Scientist: The target is an OsmC family protein from an Acidimicrobiia bacterium.

Target sequence: MRVNLDKLRTNVEVTTSLLARDETAGHVRPKVVTHLVEDVHARSDFVQYDKEFSFACDESEGRAGKGEHPSPLRYFLSGLAFCQQVWYAKGAALAGCEIEDLRIEVRTYMDMRGEHLIDDIPQHPQWIAIEAWVESPSHSAKVLDMVDEANARCPVYGLVEKAVPIHERIHHNGVVARDTIPEGLEP

Starting minibinder sequence: SIKLNEPEKFQQLKEMIFNKLVEAFMNLVLVAKSGKDTEETRALRARAGELIVEIAVLIPQIEAVDDSQKKLINFFKSDLEESKRLLQ

Folding the sequences together gives this model.
């Protein structure tokens, strides 16, 4: 199994116990600083886990970049997808759901005219669709419990849910187990 | 490299100590659940021992400036002692 349920369940239980015994131990203040490189190319260098990490953003040439790094929206969507990946794994441990494979896709829609102040078109993504493919020998009910545990705990999901609708489609072994994506939302 | 100011150093030390405490306790709980003396459980115990040493080095580096931070340091010290007890 690609997910060690005992390890992840123990992690959640120990963390919960420690956090319950001191009101400030769990206060975290993540920080990222970005620096201009040239035009719309920027980079971030930071320390996490006593290690140095870095990433950069850019745009296509049609958007005044050089196309050498992902655009900012791809980092935002990846942040949500990674946060879901992490919490699906921990949610699986809490639900007793064995995981053989887990793939998550995050899709959105926005109209570029909004960024250019054309009419009253919103500049932001207007909805989020999260699609997940779960390969698991567990019952579908445990897969859905896993998803529910994840969505209750995932900080990025909780943030995005306050801003726009989130729709989901959950596949279990190639069969749809949950689908809240409105008909006609996508072409 | 990026240099941290004093409030950022406090936050980094706090987060490092808390995460190391969670890992140490997680390893010790997994050993207890197994109840066996295997290569895996010996590795978990060894890692917990390393974490205990690292936590003991980090805690004195926190310079508490108020009662809330002093309470947090005492919380860390208490959990460090409990992890040592469980390792034995």
């Amino acid at each position: 199994m690609r997910v060690n349920l005992d390890k992840l369940r123990t992690n959640v239980e120990v963390t919960t116990s420690l956090l319950a015994r001191d009101e400030t131990a769990g206060h975290v203040r993540p920080k990222v600083v970005t620096h201009l490189v040239e035009d719309v190319h920027a980079r971030s260098d930071f320390v996490q886990y006593d290690k140095e990490f870095s990433f950069a953003c850019d745009e296509s040439e049609g958007r005044a970049g050089k196309g050498e790094h992902p655009s900012p929206l791809r980092y935002f969507l990846s942040g949500l997808a990674f946060c879901q990946q992490v919490w699906y794994a921990k949610g699986a441990a809490l639900a007793g759901c064995e995981i053989e494979d887990l793939r998550i896709e995050v899709r959105t829609y926005m109209d570029m005219r909004g960024e250019h102040l054309i009419d009253d078109i919103p500049q932001h993504p207007q909805w989020i669709a999260i699609e997940a493919w779960v390969e698991s020998p567990s019952h579908s009910a445990k897969v859905l419990d896993m998803v529910d545990e994840a969505n209750a705990r995932c900080p990025v999901y909780g943030l995005v849910e306050k801003a726009v609708p989130i729709h989901e489609r959950i596949h279990h072994n190639g069969v749809v187990a949950r689908d809240t994506i409105p008909e006609g939302l996508e072409p | 490299s990026i240099k941290l100011n004093e409030p950022e150093k406090f936050q980094q030390l706090k987060e490092m100590i808390f995460n190391k405490l969670v890992e140490a306790f997680m390893n010790l709980v997994l050993v207890a659940k197994s109840g066996k003396d295997t290569e895996e459980t010996r590795a978990l115990r060894a890692r917990a021992g390393e974490l205990i040493v690292e936590i003991a080095v980090l805690i004195p580096q926190i310079e508490a400036v108020d009662d809330s931070q002093k309470k947090l340091i005492n919380f860390f010290k208490s959990d460090l002692e409990e992890s040592k007890r469980l390792l034995q």

All structures and effects on binding here are computed, and none has been tested by experiment.

What does Phe25→Gln, in the binder's first helix, do?

Colleague: It is computed to be favorable, so this variant becomes the parent, the design that later changes build on. Phe25 rests against the target's Leu18, whereas glutamine only grazes Leu18 and Val14. The lighter contact does not itself explain the gain.

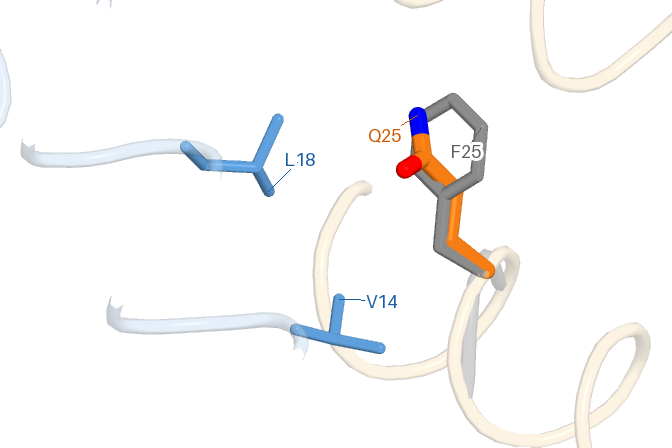
Phe25→Gln, with the old side chain in gray, the new one in orange, and target Val14 and Leu18 in blue. Only one of the repeated predictions is pictured each time, with dashes for its possible hydrogen bonds; the text goes by what most predictions agree on, which may be fewer bonds.

Scientist: What about Gln11→Asn, Met26→Phe and Lys33→Asn together, all in that helix?

Colleague: The set is computed to be unfavorable, and the parent stays. Asn11 lacks glutamine's hydrogen bond to the backbone of target His27, and Asn33 lacks lysine's to target Thr10. Phe26 meets target Lys7, Thr10 and Asn11 as methionine does, but binder Leu30 loses touch with target Asp6 and Lys7. The asparagines may be too short, though no single change can be blamed.

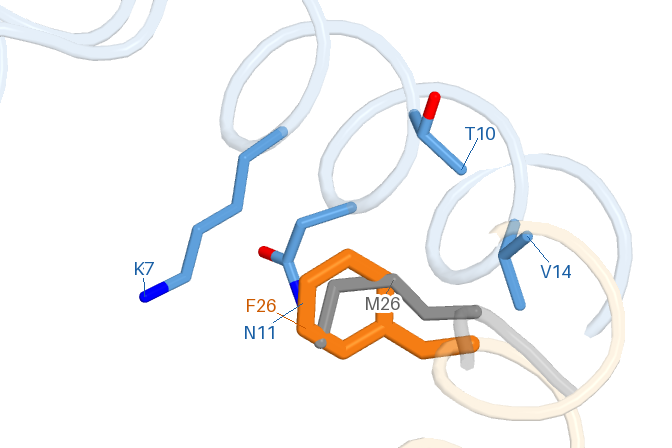
Met26→Phe beside target Lys7, Thr10, Asn11 and Val14.

Scientist: How does Leu72→Lys fare, in the binder's third helix?

Colleague: It is computed to be unfavorable, so leucine stays. Leu72 sits against target Ala25. Lysine instead touches target Thr24 and forms a salt bridge with Asp22, while binder Phe75 comes away from target Leu18 and Ala25. The new charge pair probably fails to repay the lost nonpolar packing.

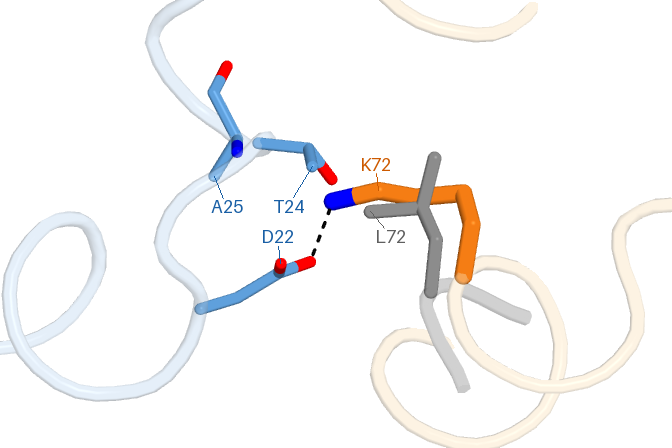
Leu72→Lys with target Asp22, Thr24 and Ala25.

Scientist: And Leu30→Met, in the binder's first helix?

Colleague: That change is computed to be neutral and is not kept. Leucine lies against Asp6, Lys7 and Thr10 on a target helix. Methionine, similarly nonpolar but unbranched, retains Lys7 and Thr10, suggesting that the Asp6 contact is dispensable.

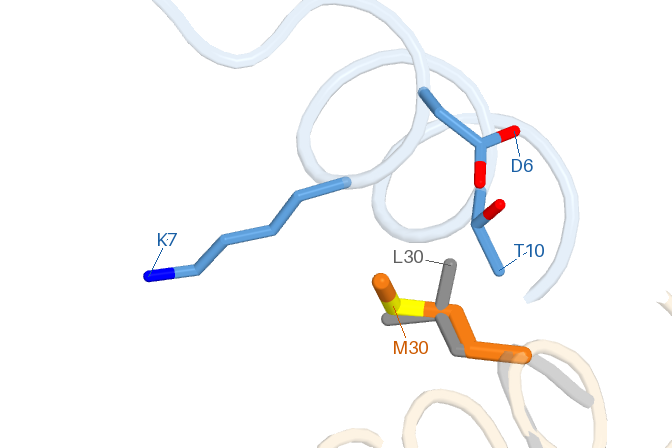
Leu30→Met near target Asp6, Lys7 and Thr10.

Scientist: Suppose the same binder helix takes Val22→Ser, Met26→His and Lys33→Glu.

Colleague: This variant is computed to be strongly unfavorable and is dropped. Ser22 trades valine's contact with target Leu18 for a hydrogen bond to Thr15, and His26 adds one to the backbone of target Lys7. However, Glu33 loses the bond to target Thr10, binder Leu30 leaves target Asp6 and Lys7, and binder Gln11 leaves target Arg29. Polar groups must shed water to pair up, so the new bonds may not cover these losses. Each change's share is unknown.

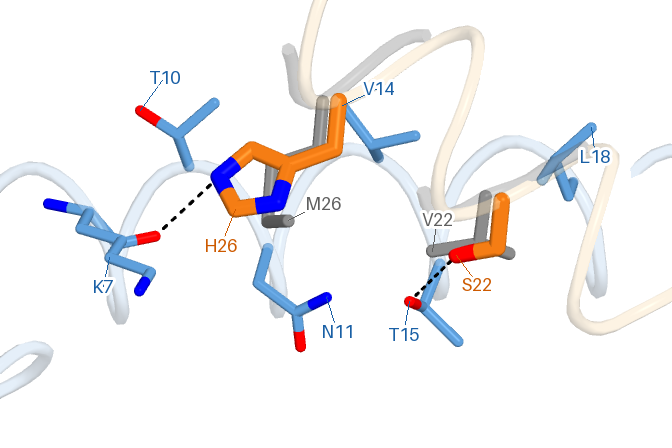
Met26→His and Val22→Ser with target Lys7, Thr10, Asn11, Val14, Thr15 and Leu18.

Scientist: What comes of Gln11→Asp, Gln25→Leu and Lys33→Leu, also in the first helix?

Colleague: Together they are computed to be neutral, leaving the parent in place. Asp11 forms a salt bridge with target Arg29 in place of the bond to the His27 backbone, and Leu25 settles against target Val14 and Leu18. Meanwhile, Leu33 cannot hydrogen-bond to target Thr10, and binder Glu15 loses contact with target Val28. Gains and losses may cancel.

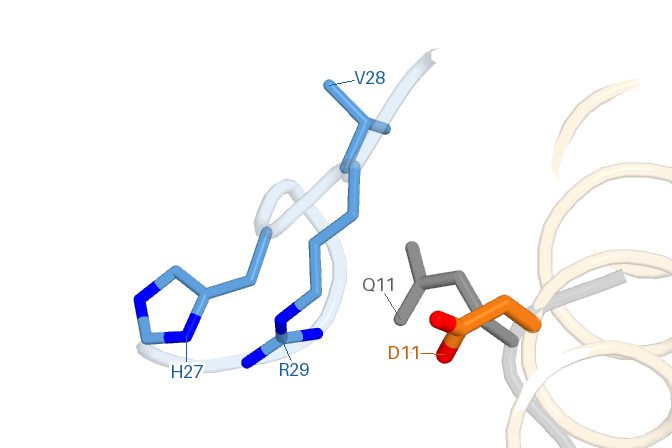
Gln11→Asp beside target His27, Val28 and Arg29.

Scientist: In the binder's third helix, what is the effect of Phe75→Leu?

Colleague: It is computed to make little difference, and phenylalanine stays. The ring spans target Leu18, Arg21, Asp22 and Ala25, while leucine reaches only Asp22. Binder Phe18 also parts from target Ala25. The contacts do not explain why these losses are tolerated.

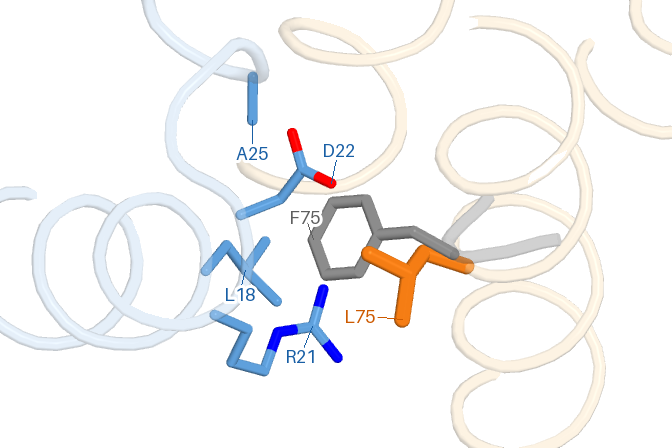
Phe75→Leu with target Leu18, Arg21, Asp22 and Ala25.

Scientist: And Ile2→Leu, in the binder's opening loop?

Colleague: This too is computed to be neutral, so Ile2 remains. Isoleucine lies along Asp45, Phe46 and Val47 on a target strand, whereas leucine finds no lasting contact. That patch may contribute little in this parent.

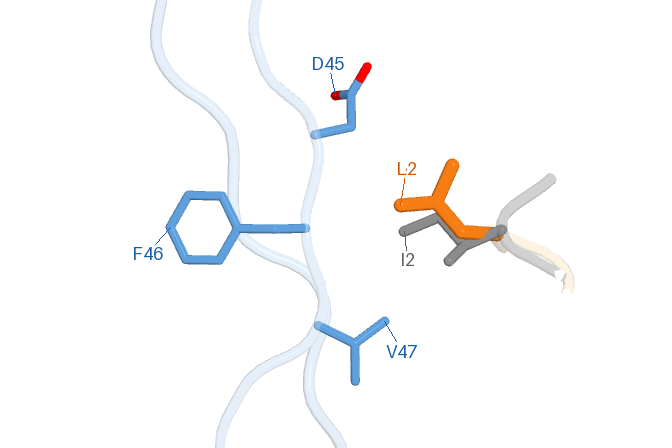
Ile2→Leu alongside target Asp45, Phe46 and Val47.

Scientist: What happens with Met26→Arg, in the binder's first helix?

Colleague: Arginine is computed to be favorable, and it joins Gln25 in the new parent. It keeps methionine's contacts with target Lys7, Thr10 and Asn11 and adds a hydrogen bond to Asn11. A long stem with a polar tip plausibly suits this polar stretch of helix. The gain comes even though binder Gln11 and Glu15 stop leaning on target Arg29 and Val28, respectively.

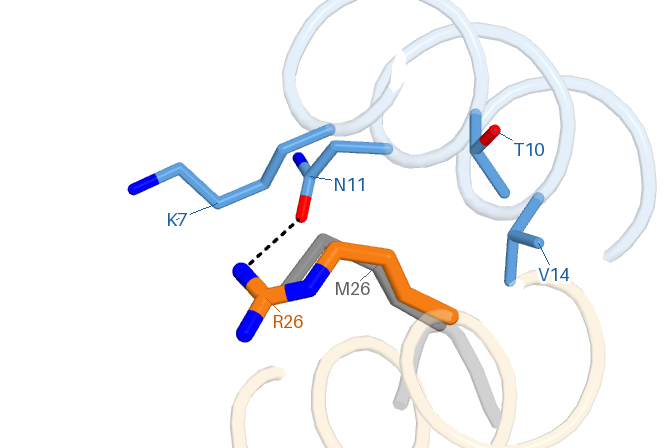
Met26→Arg with target Lys7, Thr10, Asn11 and Val14.

Scientist: With Arg26 a helical turn away, how does the binder take Leu30→Met?

Colleague: Once more the change is computed to be neutral, and the parent keeps leucine. As before, methionine holds target Lys7 and Thr10 and gives up Asp6.

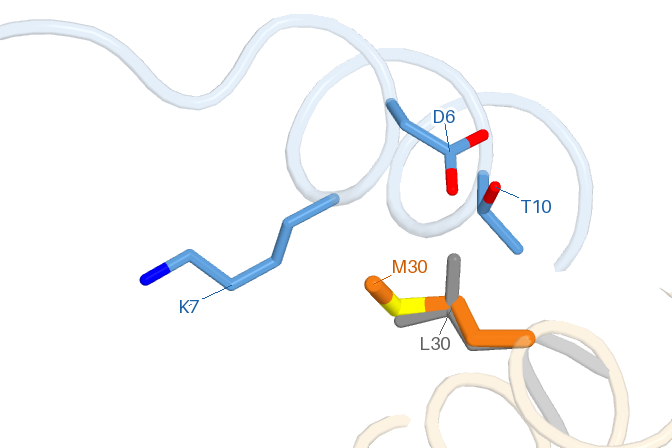
Leu30→Met beside target Asp6, Lys7 and Thr10.

Scientist: What about Leu30→Phe?

Colleague: That is computed to be strongly unfavorable and is set aside. The ring touches only target Asp6, losing leucine's contacts with Lys7 and Thr10, and binder Lys33 no longer hydrogen-bonds to Thr10. A bulky, rigid ring probably cannot fit where leucine and methionine do.

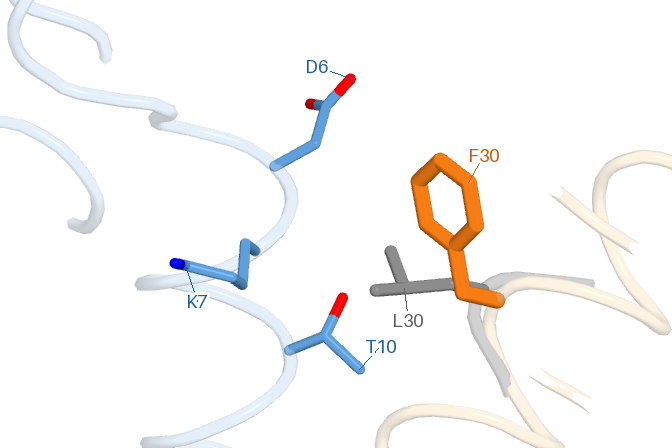
Leu30→Phe beside target Asp6, Lys7 and Thr10.

Scientist: And Leu30→Asn?

Colleague: Asparagine is also computed to be strongly unfavorable, so leucine stays. It touches and hydrogen-bonds to target Thr10 but misses Asp6 and Lys7. An added contact between binder Glu8 and target Lys31 does not rescue it. Position 30 seems to need a nonpolar chain that reaches both Thr10 and Lys7, whose own hydrocarbon stem offers a surface for packing.

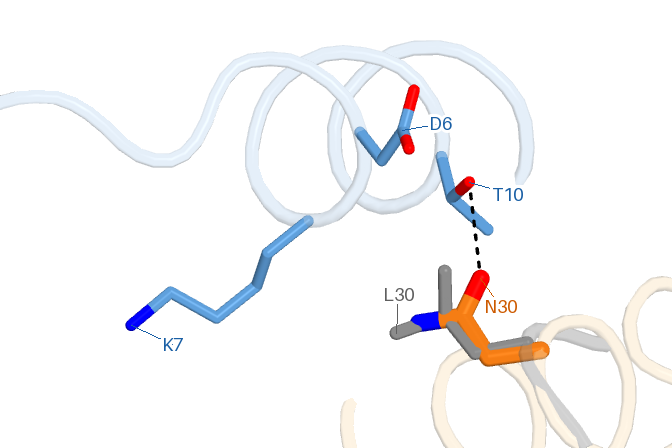
Leu30→Asn beside target Asp6, Lys7 and Thr10.

Scientist: Next door in the binder, what does Val29→Ala do?

Colleague: The effect is computed to be neutral, and valine is retained. Valine rests on target Thr10, which the smaller alanine only brushes, while binder Lys33 gains a salt bridge with target Asp6. Either the valine contact matters little or the bridge makes up for it.

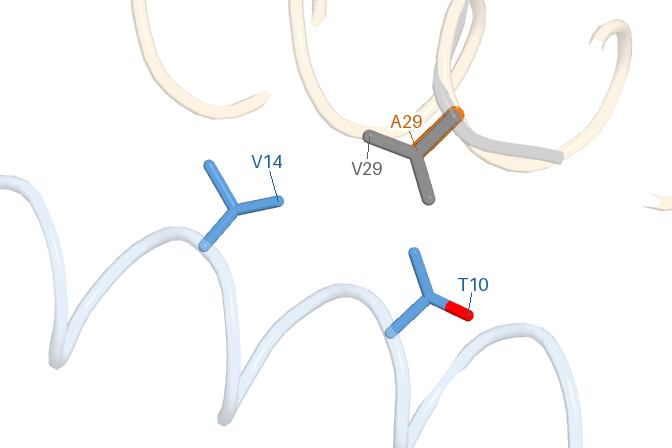
Val29→Ala near target Thr10 and Val14.

Scientist: How do Glu8→Arg, Met16→Ala and Arg26→Lys fare together in the first helix?

Colleague: They are computed to be strongly unfavorable, and none is kept. Glu8 has a salt bridge with target Lys31; Arg8 puts a positive charge beside that lysine instead, although it bonds to the backbone of target Arg29. Ala16 loses methionine's contact with target Asp50, and Lys26 loses both the target Lys7 contact and the Asn11 hydrogen bond. Binder Ile2 also leaves the target strand. Gains elsewhere, including a bridge from binder Lys33 to target Asp6, do not compensate. Charge repulsion may contribute, but its effect is not isolated.

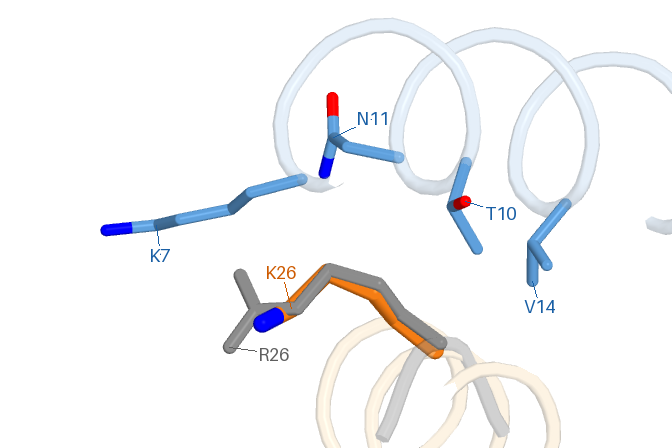
Arg26→Lys with target Lys7, Thr10, Asn11 and Val14.

Scientist: What about Gln12→Leu and Leu30→Met in the first helix, with Val53→Lys in the second?

Colleague: The combination is computed to be favorable, and all three enter the parent. Leu12 exchanges glutamine's hydrogen bond to target Asp50 for nonpolar contact with Val47. Met30 again covers target Lys7 and Thr10 without Asp6, and position 53 has no persistent target contact before or after. Binder Gln11 loses its bond to the target's His27 backbone. Since Met30 alone is neutral in earlier parents, Leu12 is a plausible source of the gain, but Lys53 or a joint effect cannot be excluded.

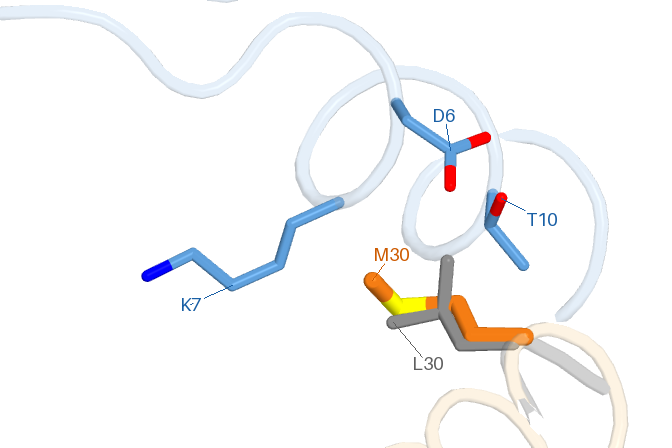
Leu30→Met with target Asp6, Lys7 and Thr10.

Scientist: At the binder's N terminus, what does Ser1→Thr do?

Colleague: It is computed to be neutral and is not adopted. Both residues only skim target Glu52, so the extra methyl group appears to add nothing.

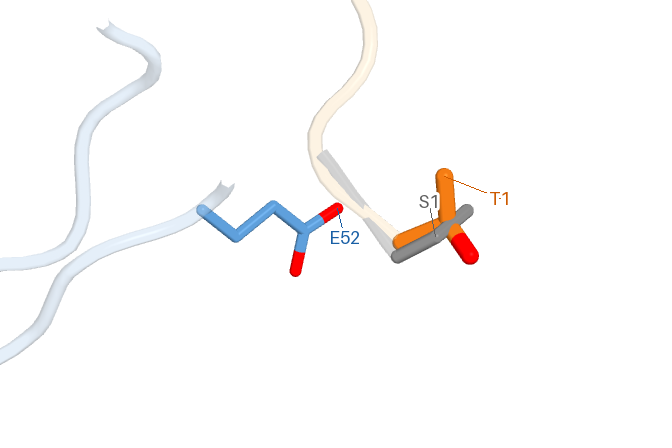
Ser1→Thr near target Glu52.

Scientist: And Ser1→Asn?

Colleague: Likewise computed to be neutral, it leaves serine in place. The amide makes the same glancing contact with target Glu52, suggesting that this loop position is peripheral.

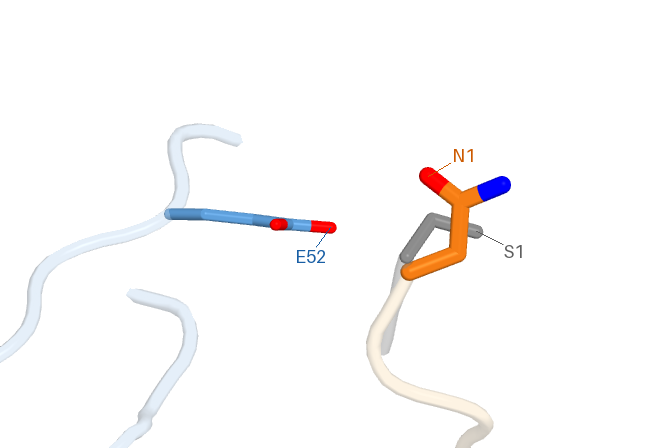
Ser1→Asn near target Glu52.

Scientist: What follows from Glu8→Tyr and Lys33→His in the first helix, with Phe75→Lys in the third?

Colleague: That variant is computed to be strongly unfavorable, so the parent stands. Tyr8 still touches target Lys31 but cannot form the salt bridge. Lys33 in this parent hydrogen-bonds to target Thr10 and pairs with Glu13, and histidine does neither. Lys75 contacts target Arg21 and Asp22 and bonds to the Leu18 backbone, but lacks the ring's packing against Leu18 and Ala25. Binder Ile2 also loses target Asp45, Phe46 and Val47. Lost charge pairs and lost packing could both contribute.

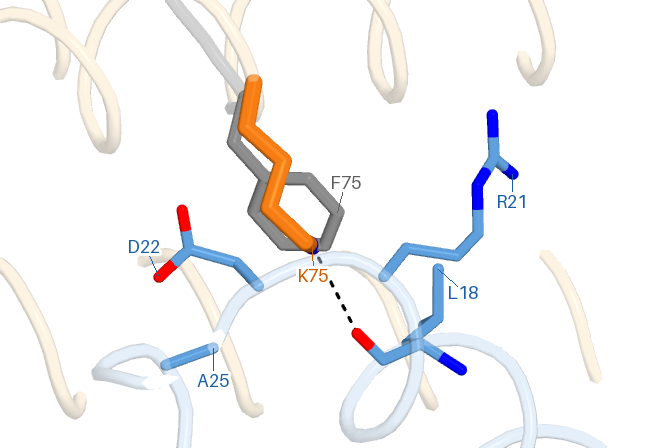
Phe75→Lys with target Leu18, Arg21, Asp22 and Ala25.

Scientist: Which design comes out best overall?

Colleague: The one carrying Gln12→Leu, Phe25→Gln, Met26→Arg, Leu30→Met and Val53→Lys. It is computed to be far more favorable than the start, and its interface is predicted with confidence.

Its sequence is: SIKLNEPEKFQLLKEMIFNKLVEAQRNLVMVAKSGKDTEETRALRARAGELIKEIAVLIPQIEAVDDSQKKLINFFKSDLEESKRLLQ

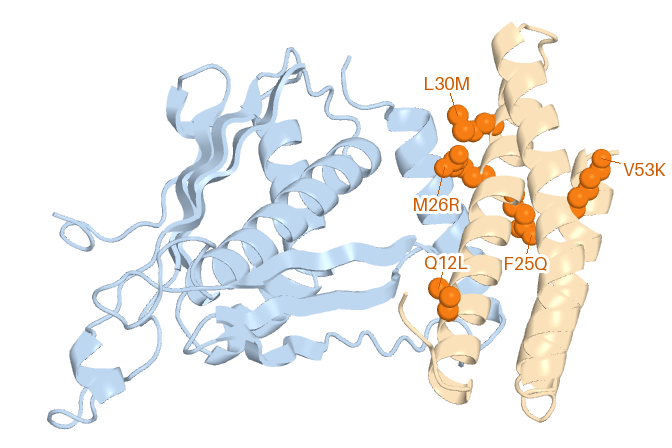
The final complex, with the target in pale blue, the binder in pale orange, and side chains that differ from the start as orange spheres.

Scientist: So what does this target want from a binder?

Colleague: Against the target helix bearing Lys7, Thr10 and Asn11, the predictions favor arginine at binder position 26 and leucine or methionine at 30. Arg26 keeps its packing in the final model, though its hydrogen bond to Asn11 is no longer evident. At binder position 25, glutamine is favored over phenylalanine.

The modeled nonpolar contacts center on binder Phe18 and Phe75 around target Leu18 and Ala25, with binder Leu72 also on Ala25. Phe18 is never varied, and position 75 tolerates leucine. Binder Leu12 and Ile2 cover target Val47, though neither is shown to be essential. Complementary charges complete the interface: binder Glu8, Lys33 and Asp79 pair with target Lys31, Glu13 and Arg21, respectively, although no variant isolates their worth.

The predictions argue against phenylalanine or asparagine at binder position 30 and lysine at 72. More tentatively, because the evidence comes from combined changes, they discourage removing the negative charge at 8 or putting polar residues at 22 and 75. Overall, they favor adding a hydrogen bond or salt bridge where the side chain can also keep its packing against the target.